# Nanobody design against a Holliday junction resolvase

Target, Holliday junction resolvase (possibly a single domain): MPIKTYHKGARAERELIHFLNARGFSCVRSASSGGYMYPVDVVAMKKDVILTFEIKSWAKKPKLDKSKMARFKEWSANAGAFPFLAWYNENRWRFLTLKQAEENQYEDENWMSLDNLISVFGV

Starting nanobody: QVQLQESGGGSVQAGGSLKLSCAASGRNITVLLMGWFRQAPGQDREFVATITRNGTTDYADSVKGRFTISRDNAKNTGYLQMNSLKPEDTAVYYCAALVIEDGDPEGIRYYWGQGTQVTVSS

Structure prediction before any mutation:
């Protein structure tokens, strides 16, 4: 029986992980049922770089609520990670920094592409 | 606190050249990515070029072979050499940069300059 809930986030998480693995990152995803208890959807590591992602695959532009943002921030800061809100929509990824999400700066021009993210942190 | 200052815009005839500069200023900053976007009247802002701190470049298809992006990490300054300019290159050019302050990863954020006009006449 197929899963009836919206598990686009879990599928999107796996697709991002596969892309990052191909680029030499080591990745861990959180349990699919544990977003509340696990404030980070994906952790990606390469050498001494740690990236943390909160992943949304919604059709509409996502915003992080305050309690989720606070937990995501704390976890990421403890890890010394670069935190991003990752939006998968229309077969493309866009990334907003957590800082800009805190500042409510969700305008389209503030989201970076996956290619830019990889160029900055890959290799 | 972090500010991007563009310069080098102006008017030129088709086939001409211009060089844009973007200086990032701020206390104890590292510029991870620097780039250029442009916006023509009535249009959305479009990607032009980016360069990472280690020199990896990316270009929009419309400017490949004509534009060259570079940077001087010691000055936190990026440059866009624009050759073989066409009237369709006319736009306000915005510098953008992904910056961390004081080595703090969670403070990473994207900054924009105020833009510089480039006008290419036939």
């Amino acid at each position: 029986m197929p899963i009836k809930t919206y598990h686009k986030g879990a599928r999107a998480e796996r697709e991002l992980i596969h892309f990052l693995n191909a680029r030499g990152f080591s990745c861990v995803r959180s349990a699919s049922s544990g977003g509340y208890m696990y404030p980070v959807d994906v952790v990606a590591m390469k050498k001494d770089v740690i990236l943390t992602f909160e992943i949304k695959s919604w059709a509409k532009k996502p915003k992080l609520d305050k309690s989720k943002m606070a937990r995501f921030k704390e976890w990421s800061a403890n890890a010394g990670a670069f935190p991003f809100l990752a939006w998968y929509n229309e077969n493309r990824w866009r990334f907003l920094t957590l800082k800009q999400a805190e500042e409510n700066q969700y305008e389209d021009e503030n989201w970076m592409s996956l290619d830019n993210l990889i160029s900055v942190f890959g290799v | 606190q972090v500010q991007l200052q563009e310069s080098g815009g102006g008017s030129v005839q088709a086939g001409g050249s211009l060089k844009l500069s973007c200086a990032a200023s701020g206390r104890n900053i590292t510029v991870l990515l620097m780039g250029w976007f442009r916006q023509a009247p009535g249009q959305d802002r479009e990607f032009v070029a980016t360069i990472t701190r280690n020199g990896t470049t990316d270009y929009a298809d419309s400017v490949k072979g004509r534009f060259t992006i570079s940077r001087d990490n010691a000055k936190n300054t990026g440059y866009l050499q624009m050759n073989s300019l066409k009237p369709e290159d006319t736009a306000v050019y915005y510098c953008a940069a992904l910056v961390i302050e004081d080595g703090d990863p969670e403070g990473i954020r994207y900054y924009w300059g105020q833009g510089t006009q480039v006008t290419v006449s036939s």

The site combined helical residues of the target (Lys99, Gln100, Glu109, Asn110, Asn116, Ser119, Val120) with strand residues Phe82 and Thr97 and loop residues Gly80 and Met112. All three nanobody CDRs reached it, as did framework Trp112. Numbering is sequential along each chain, with no antibody scheme, and mutations always refer to the binder. Every structure and every effect on binding here was predicted by computer, not measured.

## 1. Leu32Ser/Leu98Ile

This candidate ranked far worse than the starting design, the initial baseline. Binder Leu32 (CDR1) and Leu98 (CDR3) had both rested on target Val120, with Leu98 also reaching Met112. No reliable pose emerged. A small polar serine and a differently branched isoleucine may have covered this hydrophobic patch poorly.

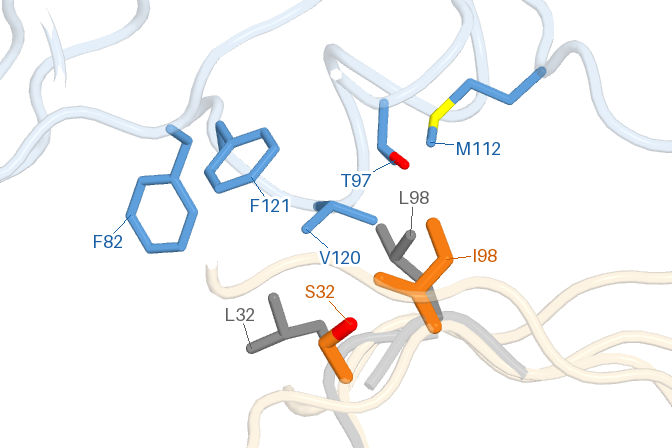
Leu32Ser/Leu98Ile overlaid on the earlier pose near Met112 and Val120, with old side chains gray, new ones orange and target residues blue. Only one of the repeated predictions is pictured each time, with dashes for its possible hydrogen bonds; the text counts only contacts that most of the models share.

## 2. Thr52Ser/Ile100Leu

The modelled interaction got stronger, and this became the baseline. In CDR2, serine kept threonine's contact with target Ser119, while CDR3 position 100 still only grazed target Phe82. Elsewhere, binder Arg45 gained a salt bridge to target Glu109, binder Thr56 met target Ser119, and binder Tyr110 met target Asn110. Dropping a methyl group may have let CDR2 settle closer, though neither mutation was tested alone.

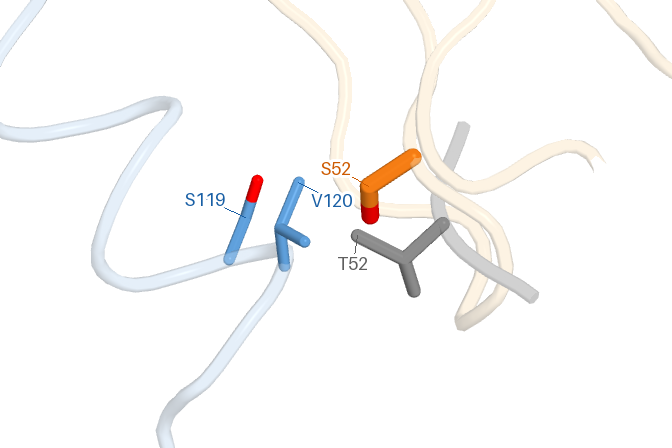
Thr52Ser beside target Ser119 and Val120.

## 3. Thr56Lys/Ile108Val

The ranking was essentially unchanged, so the baseline stayed. Lysine in CDR2 lay against target Ser119 as threonine had. Valine in CDR3 preserved the packing on target Phe82 and Thr97 and the backbone hydrogen bond to Thr97, suggesting that a smaller hydrophobic residue sufficed. Binder Arg45 lost its salt bridge.

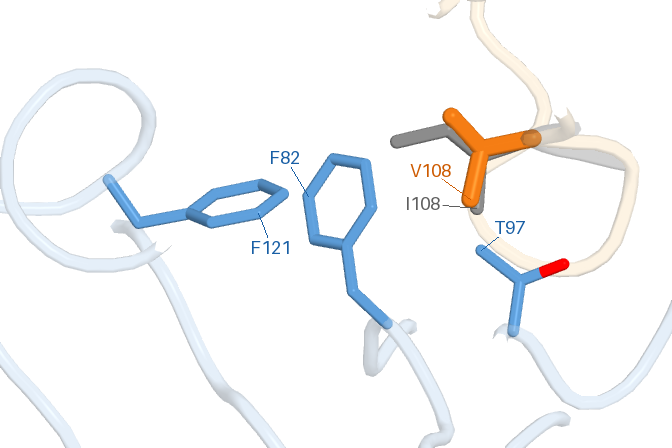
Ile108Val with target Phe82, Thr97 and Phe121.

## 4. Leu32Phe/Thr50Ala

The result was a much poorer predicted binder and was dropped. Phenylalanine still touched target Val120, but alanine, lacking a hydroxyl, gave up binder Thr50's hydrogen bond to target Asn116. Either that loss or the bulkier ring could have been responsible.

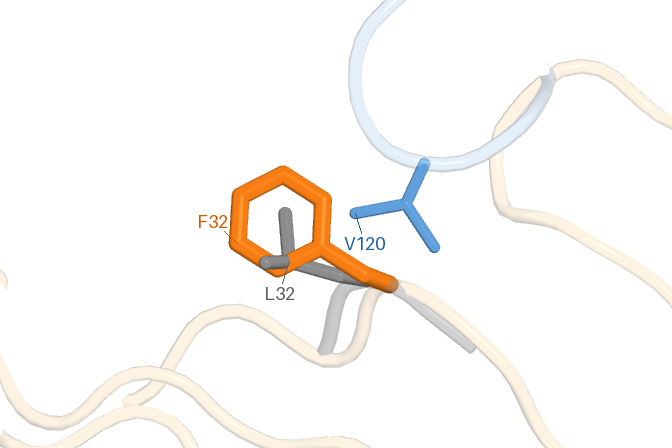
Leu32Phe against target Val120.

## 5. Asn54Pro/Arg109Gly

This pair ranked better and was carried forward. In CDR2, asparagine had only brushed target Ser119, whereas proline set its nonpolar ring on target Val123. Glycine in CDR3 surrendered arginine's close packing on target Lys99 and Gln100, its salt bridge to Glu103 and its hydrogen bond to Gln105.

Binder Glu101 now formed a salt bridge with target Lys99, binder Leu33 reached target Met112, and binder Pro105 reached target Ala81. The new packing and a more flexible CDR3 may have outweighed the losses, which also included binder Arg45's salt bridge and Thr50's hydrogen bond.

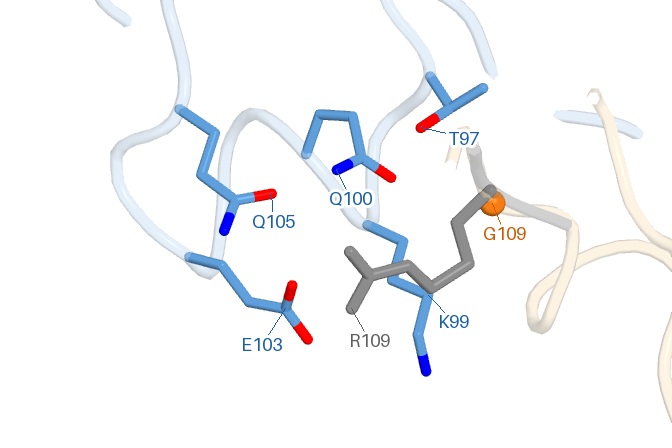
Arg109Gly near target Lys99, Gln100, Glu103 and Gln105.

## 6. Ser52Gln/Gly109Gln

Predicted binding was far weaker, and the baseline was kept. Binder Ser52 had nestled against target Ser119 and hydrogen-bonded to its backbone, while binder Gly109 had made only glancing contacts. The variant could not be placed with confidence. Glutamine was plausibly too long for position 52, although losing glycine's flexibility may also have mattered.

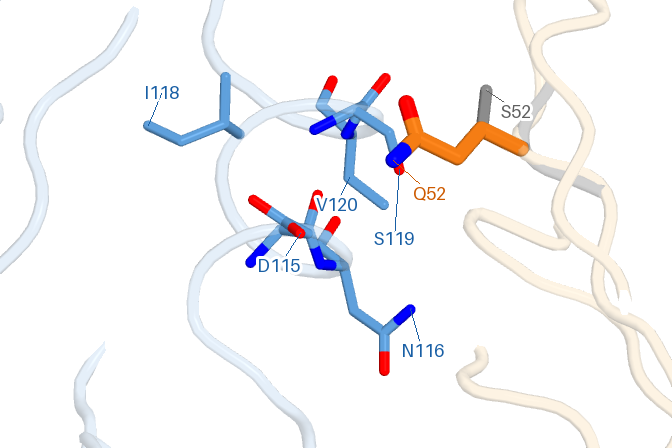
Ser52Gln overlaid on the earlier pose near target Asn116, Ser119 and Val120.

## 7. Thr56Ile/Asp104Asn

This candidate was predicted to bind more tightly and became the baseline. Isoleucine kept the contact with target Ser119 and added Val123, a natural partner for an aliphatic side chain. CDR3 position 104 had no lasting target contact either way, so contacts did not reveal what removing its charge contributed. Binder Leu32, Ser52 and Glu106 gained target Phe121, Val120 and Pro83, respectively, while binder Leu100 drew back from target Phe82.

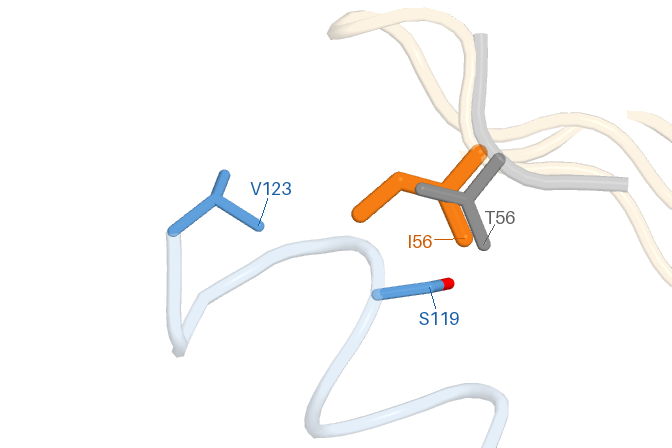
Thr56Ile with target Ser119 and Val123.

## 8. Ile56Tyr/Tyr110Asp

These mutations ranked far worse and were discarded. Binder Tyr110 in CDR3 had packed against target Gln100, Asn110 and Met112, with a backbone hydrogen bond to Gln100. No dependable pose remained. Aspartate removed the aromatic surface and probably brought negative charge near target Glu109, while tyrosine at 56 may have fitted less neatly against target Val123.

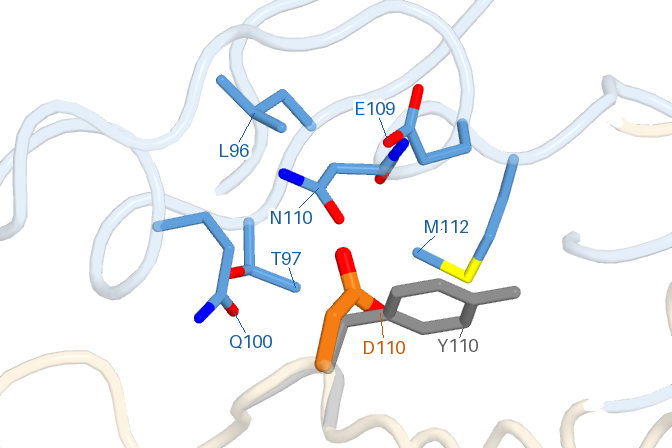
Tyr110Asp overlaid on the earlier pose near target Gln100, Glu109, Asn110 and Met112.

## 9. Ser52Thr/Tyr110Arg

The modelled interaction weakened, leaving the baseline in place. Threonine still touched target Ser119 and Val120 but lost serine's hydrogen bond. Arginine packed on target Gln100 and Met112, trading the bond to Gln100 for bonds to the backbone of target Glu109 and Asn110. Binder Pro54 lost target Val123 and binder Ile56 lost target Ser119, suggesting that the restored methyl displaced CDR2.

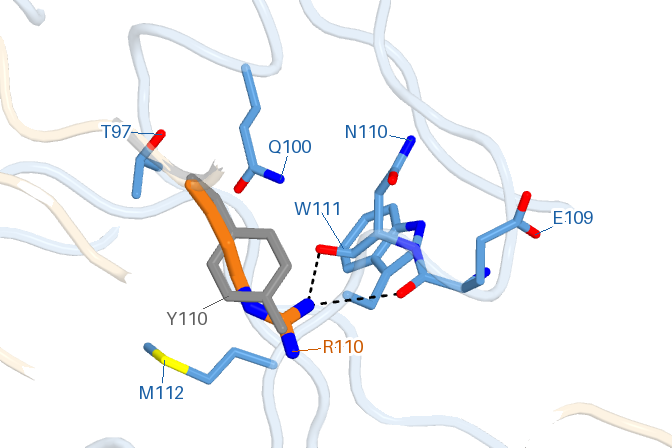
Tyr110Arg among target Gln100, Glu109, Asn110 and Met112.

## 10. Pro105Tyr/Ile108Ser

Changing these CDR3 residues gave a much poorer predicted binder, which was not kept. Tyrosine retained proline's contacts with target Ala81 and Phe82 but lost Gly80. Serine kept target Phe82 but lost Thr97. Binder Tyr110 also lost target Met112 and its bond to Gln100, so removing proline's rigidity and isoleucine's hydrophobic bulk may have shifted the loop.

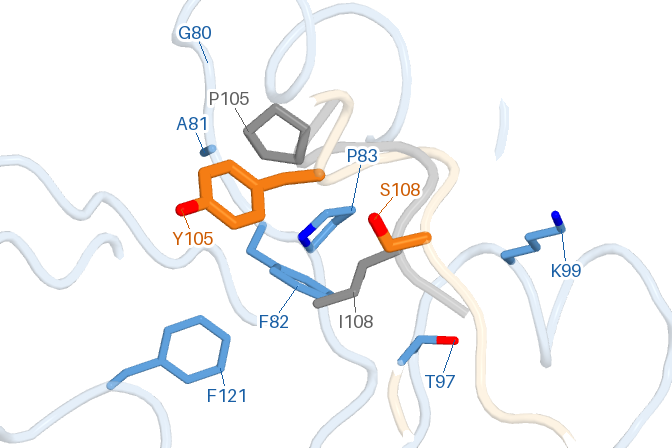
Pro105Tyr/Ile108Ser around target Gly80, Ala81, Phe82 and Thr97.

## 11. Glu106Lys/Tyr110Asp

The baseline stayed, as this candidate ranked far worse. Binder Glu106 in CDR3 had leaned on target Ala77 and Pro83 and shared a backbone hydrogen bond with Ala81. The prediction settled on no trustworthy arrangement. Aspartate at 110 was shared with candidate 8, making it the likelier cause, but the charge reversal at 106 may have contributed.

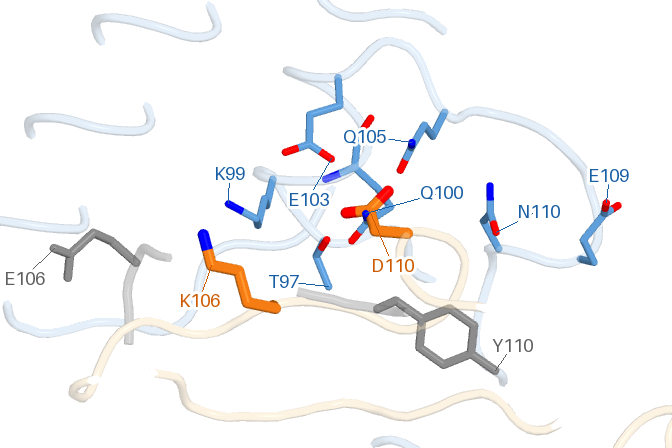
Glu106Lys/Tyr110Asp overlaid on the earlier pose near target Lys99, Gln100, Glu109 and Asn110.

## 12. Leu98Tyr/Pro105Trp

This variant was predicted to bind more weakly and was set aside. Tyrosine kept target Met112, exchanged Val120 for Thr97, and hydrogen-bonded to the backbone of target Asn110 and Met112. Tryptophan found no stable contact where proline had covered target Gly80, Ala81 and Phe82, and binder Tyr110 lost its bond to target Gln100. The new hydrogen bonds apparently did not repay these losses.

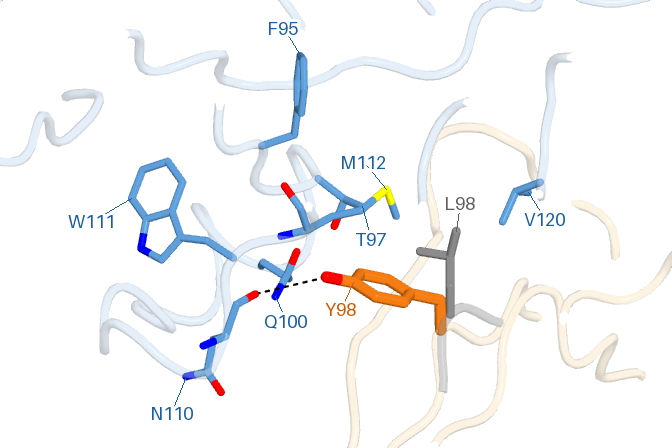
Leu98Tyr near target Thr97, Asn110, Met112 and Val120.

## 13. Leu100Phe/Tyr110His

The ranking fell sharply, and neither mutation was kept. Binder Leu100 had only skimmed target Phe82, whereas binder Tyr110 had engaged target Gln100, Asn110 and Met112. The pose became too uncertain to read contacts from. Histidine's smaller, more polar ring may have filled tyrosine's place poorly.

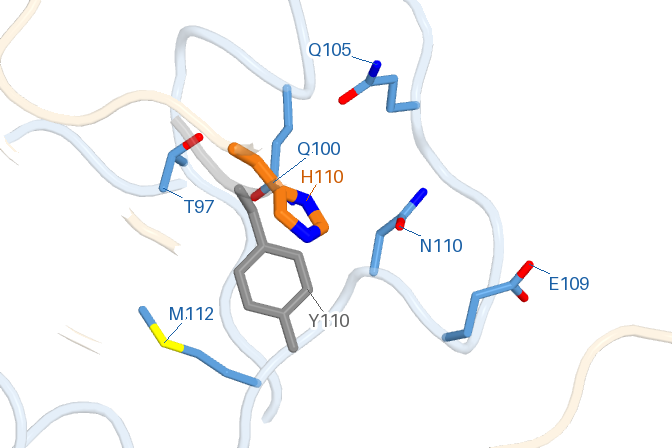
Tyr110His near target Gln100, Asn110 and Met112.

## 14. Leu100Phe/Tyr110Trp

This candidate ranked about level with the baseline, which was retained. Phenylalanine made fuller contact with target Phe82. Tryptophan preserved all of tyrosine's contacts and added a hydrogen bond to the backbone of target Glu109. Since candidate 13 differed only at position 110, its decline pointed to histidine and to a preference for a large aromatic there.

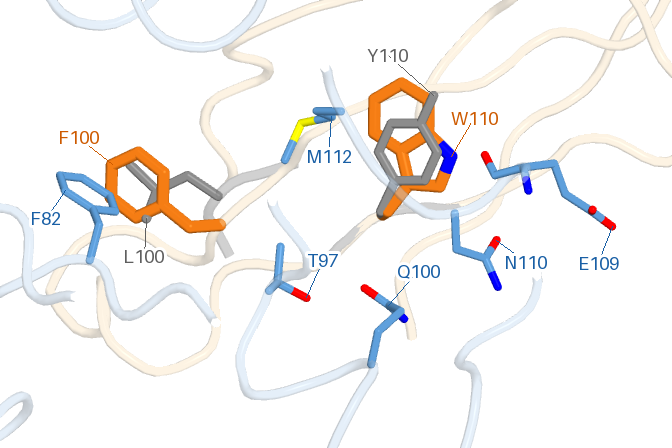
Leu100Phe/Tyr110Trp with target Phe82, Gln100, Glu109 and Met112.

## 15. Leu33Val/Pro105Val

The modelled interaction became much weaker, and the baseline held. Valine at 105 kept all three of proline's partners. In CDR1, the shorter valine kept target Val120 but lost Met112 and Asn116, and binder Ser52 lost its hydrogen bond and packing. That pattern suggested position 33 as the main cause, though it was not tested alone.

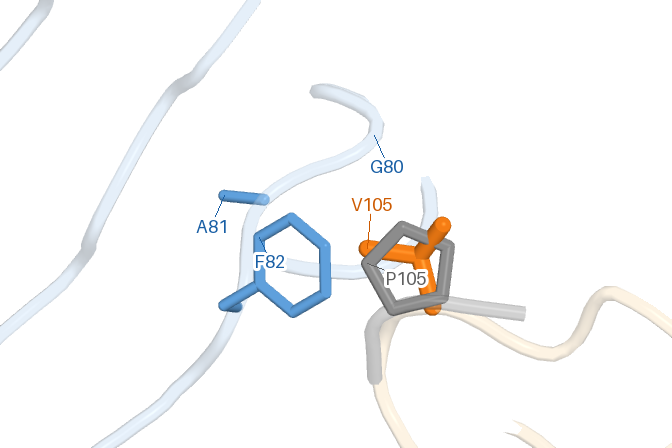
Pro105Val against target Gly80, Ala81 and Phe82.

## What the predictions favor

Candidate 7 was the best overall, carrying Thr52Ser/Asn54Pro/Thr56Ile/Ile100Leu/Asp104Asn/Arg109Gly. It ranked far better than the start, with a confidently predicted interface.

Final nanobody: QVQLQESGGGSVQAGGSLKLSCAASGRNITVLLMGWFRQAPGQDREFVATISRPGITDYADSVKGRFTISRDNAKNTGYLQMNSLKPEDTAVYYCAALVLEDGNPEGIGYYWGQGTQVTVSS

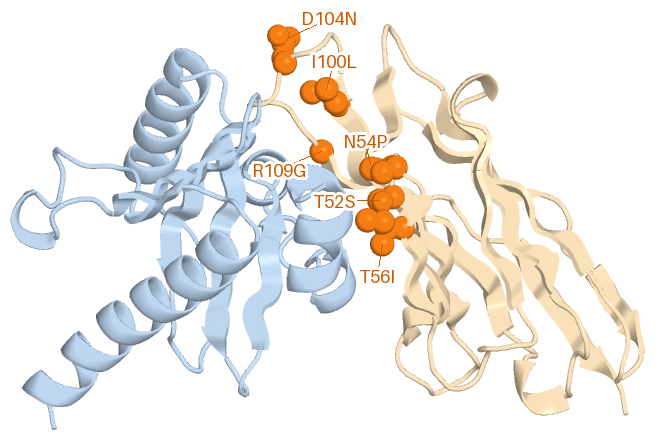
The final complex, with the target pale blue, the binder pale orange and side chains that differ from the start as orange spheres.

The predictions favored leucines at binder positions 32, 33 and 98 over the target's hydrophobic Met112, Val120 and Phe121. In CDR2, they favored a small serine at 52, bonded to the backbone of target Ser119, and nonpolar Pro54 and Ile56 against target Val123.

In CDR3, the preferred residues were proline at 105 against target Gly80 to Phe82, Glu106 beside target Ala77 and Pro83, isoleucine or valine at 108 on target Phe82 and Thr97, and glycine at 109. Position 110 suited tyrosine or tryptophan against target Gln100, Asn110 and Met112, while binder Tyr111 met target Lys99 and binder Trp112 met target Glu109 and Asn110.

Although mutations always came in pairs, the results argued against replacing the three leucines, enlarging Ser52, putting aromatics at 105, or using charged or smaller residues at 110. Close, largely hydrophobic packing appeared to matter more than any individual salt bridge.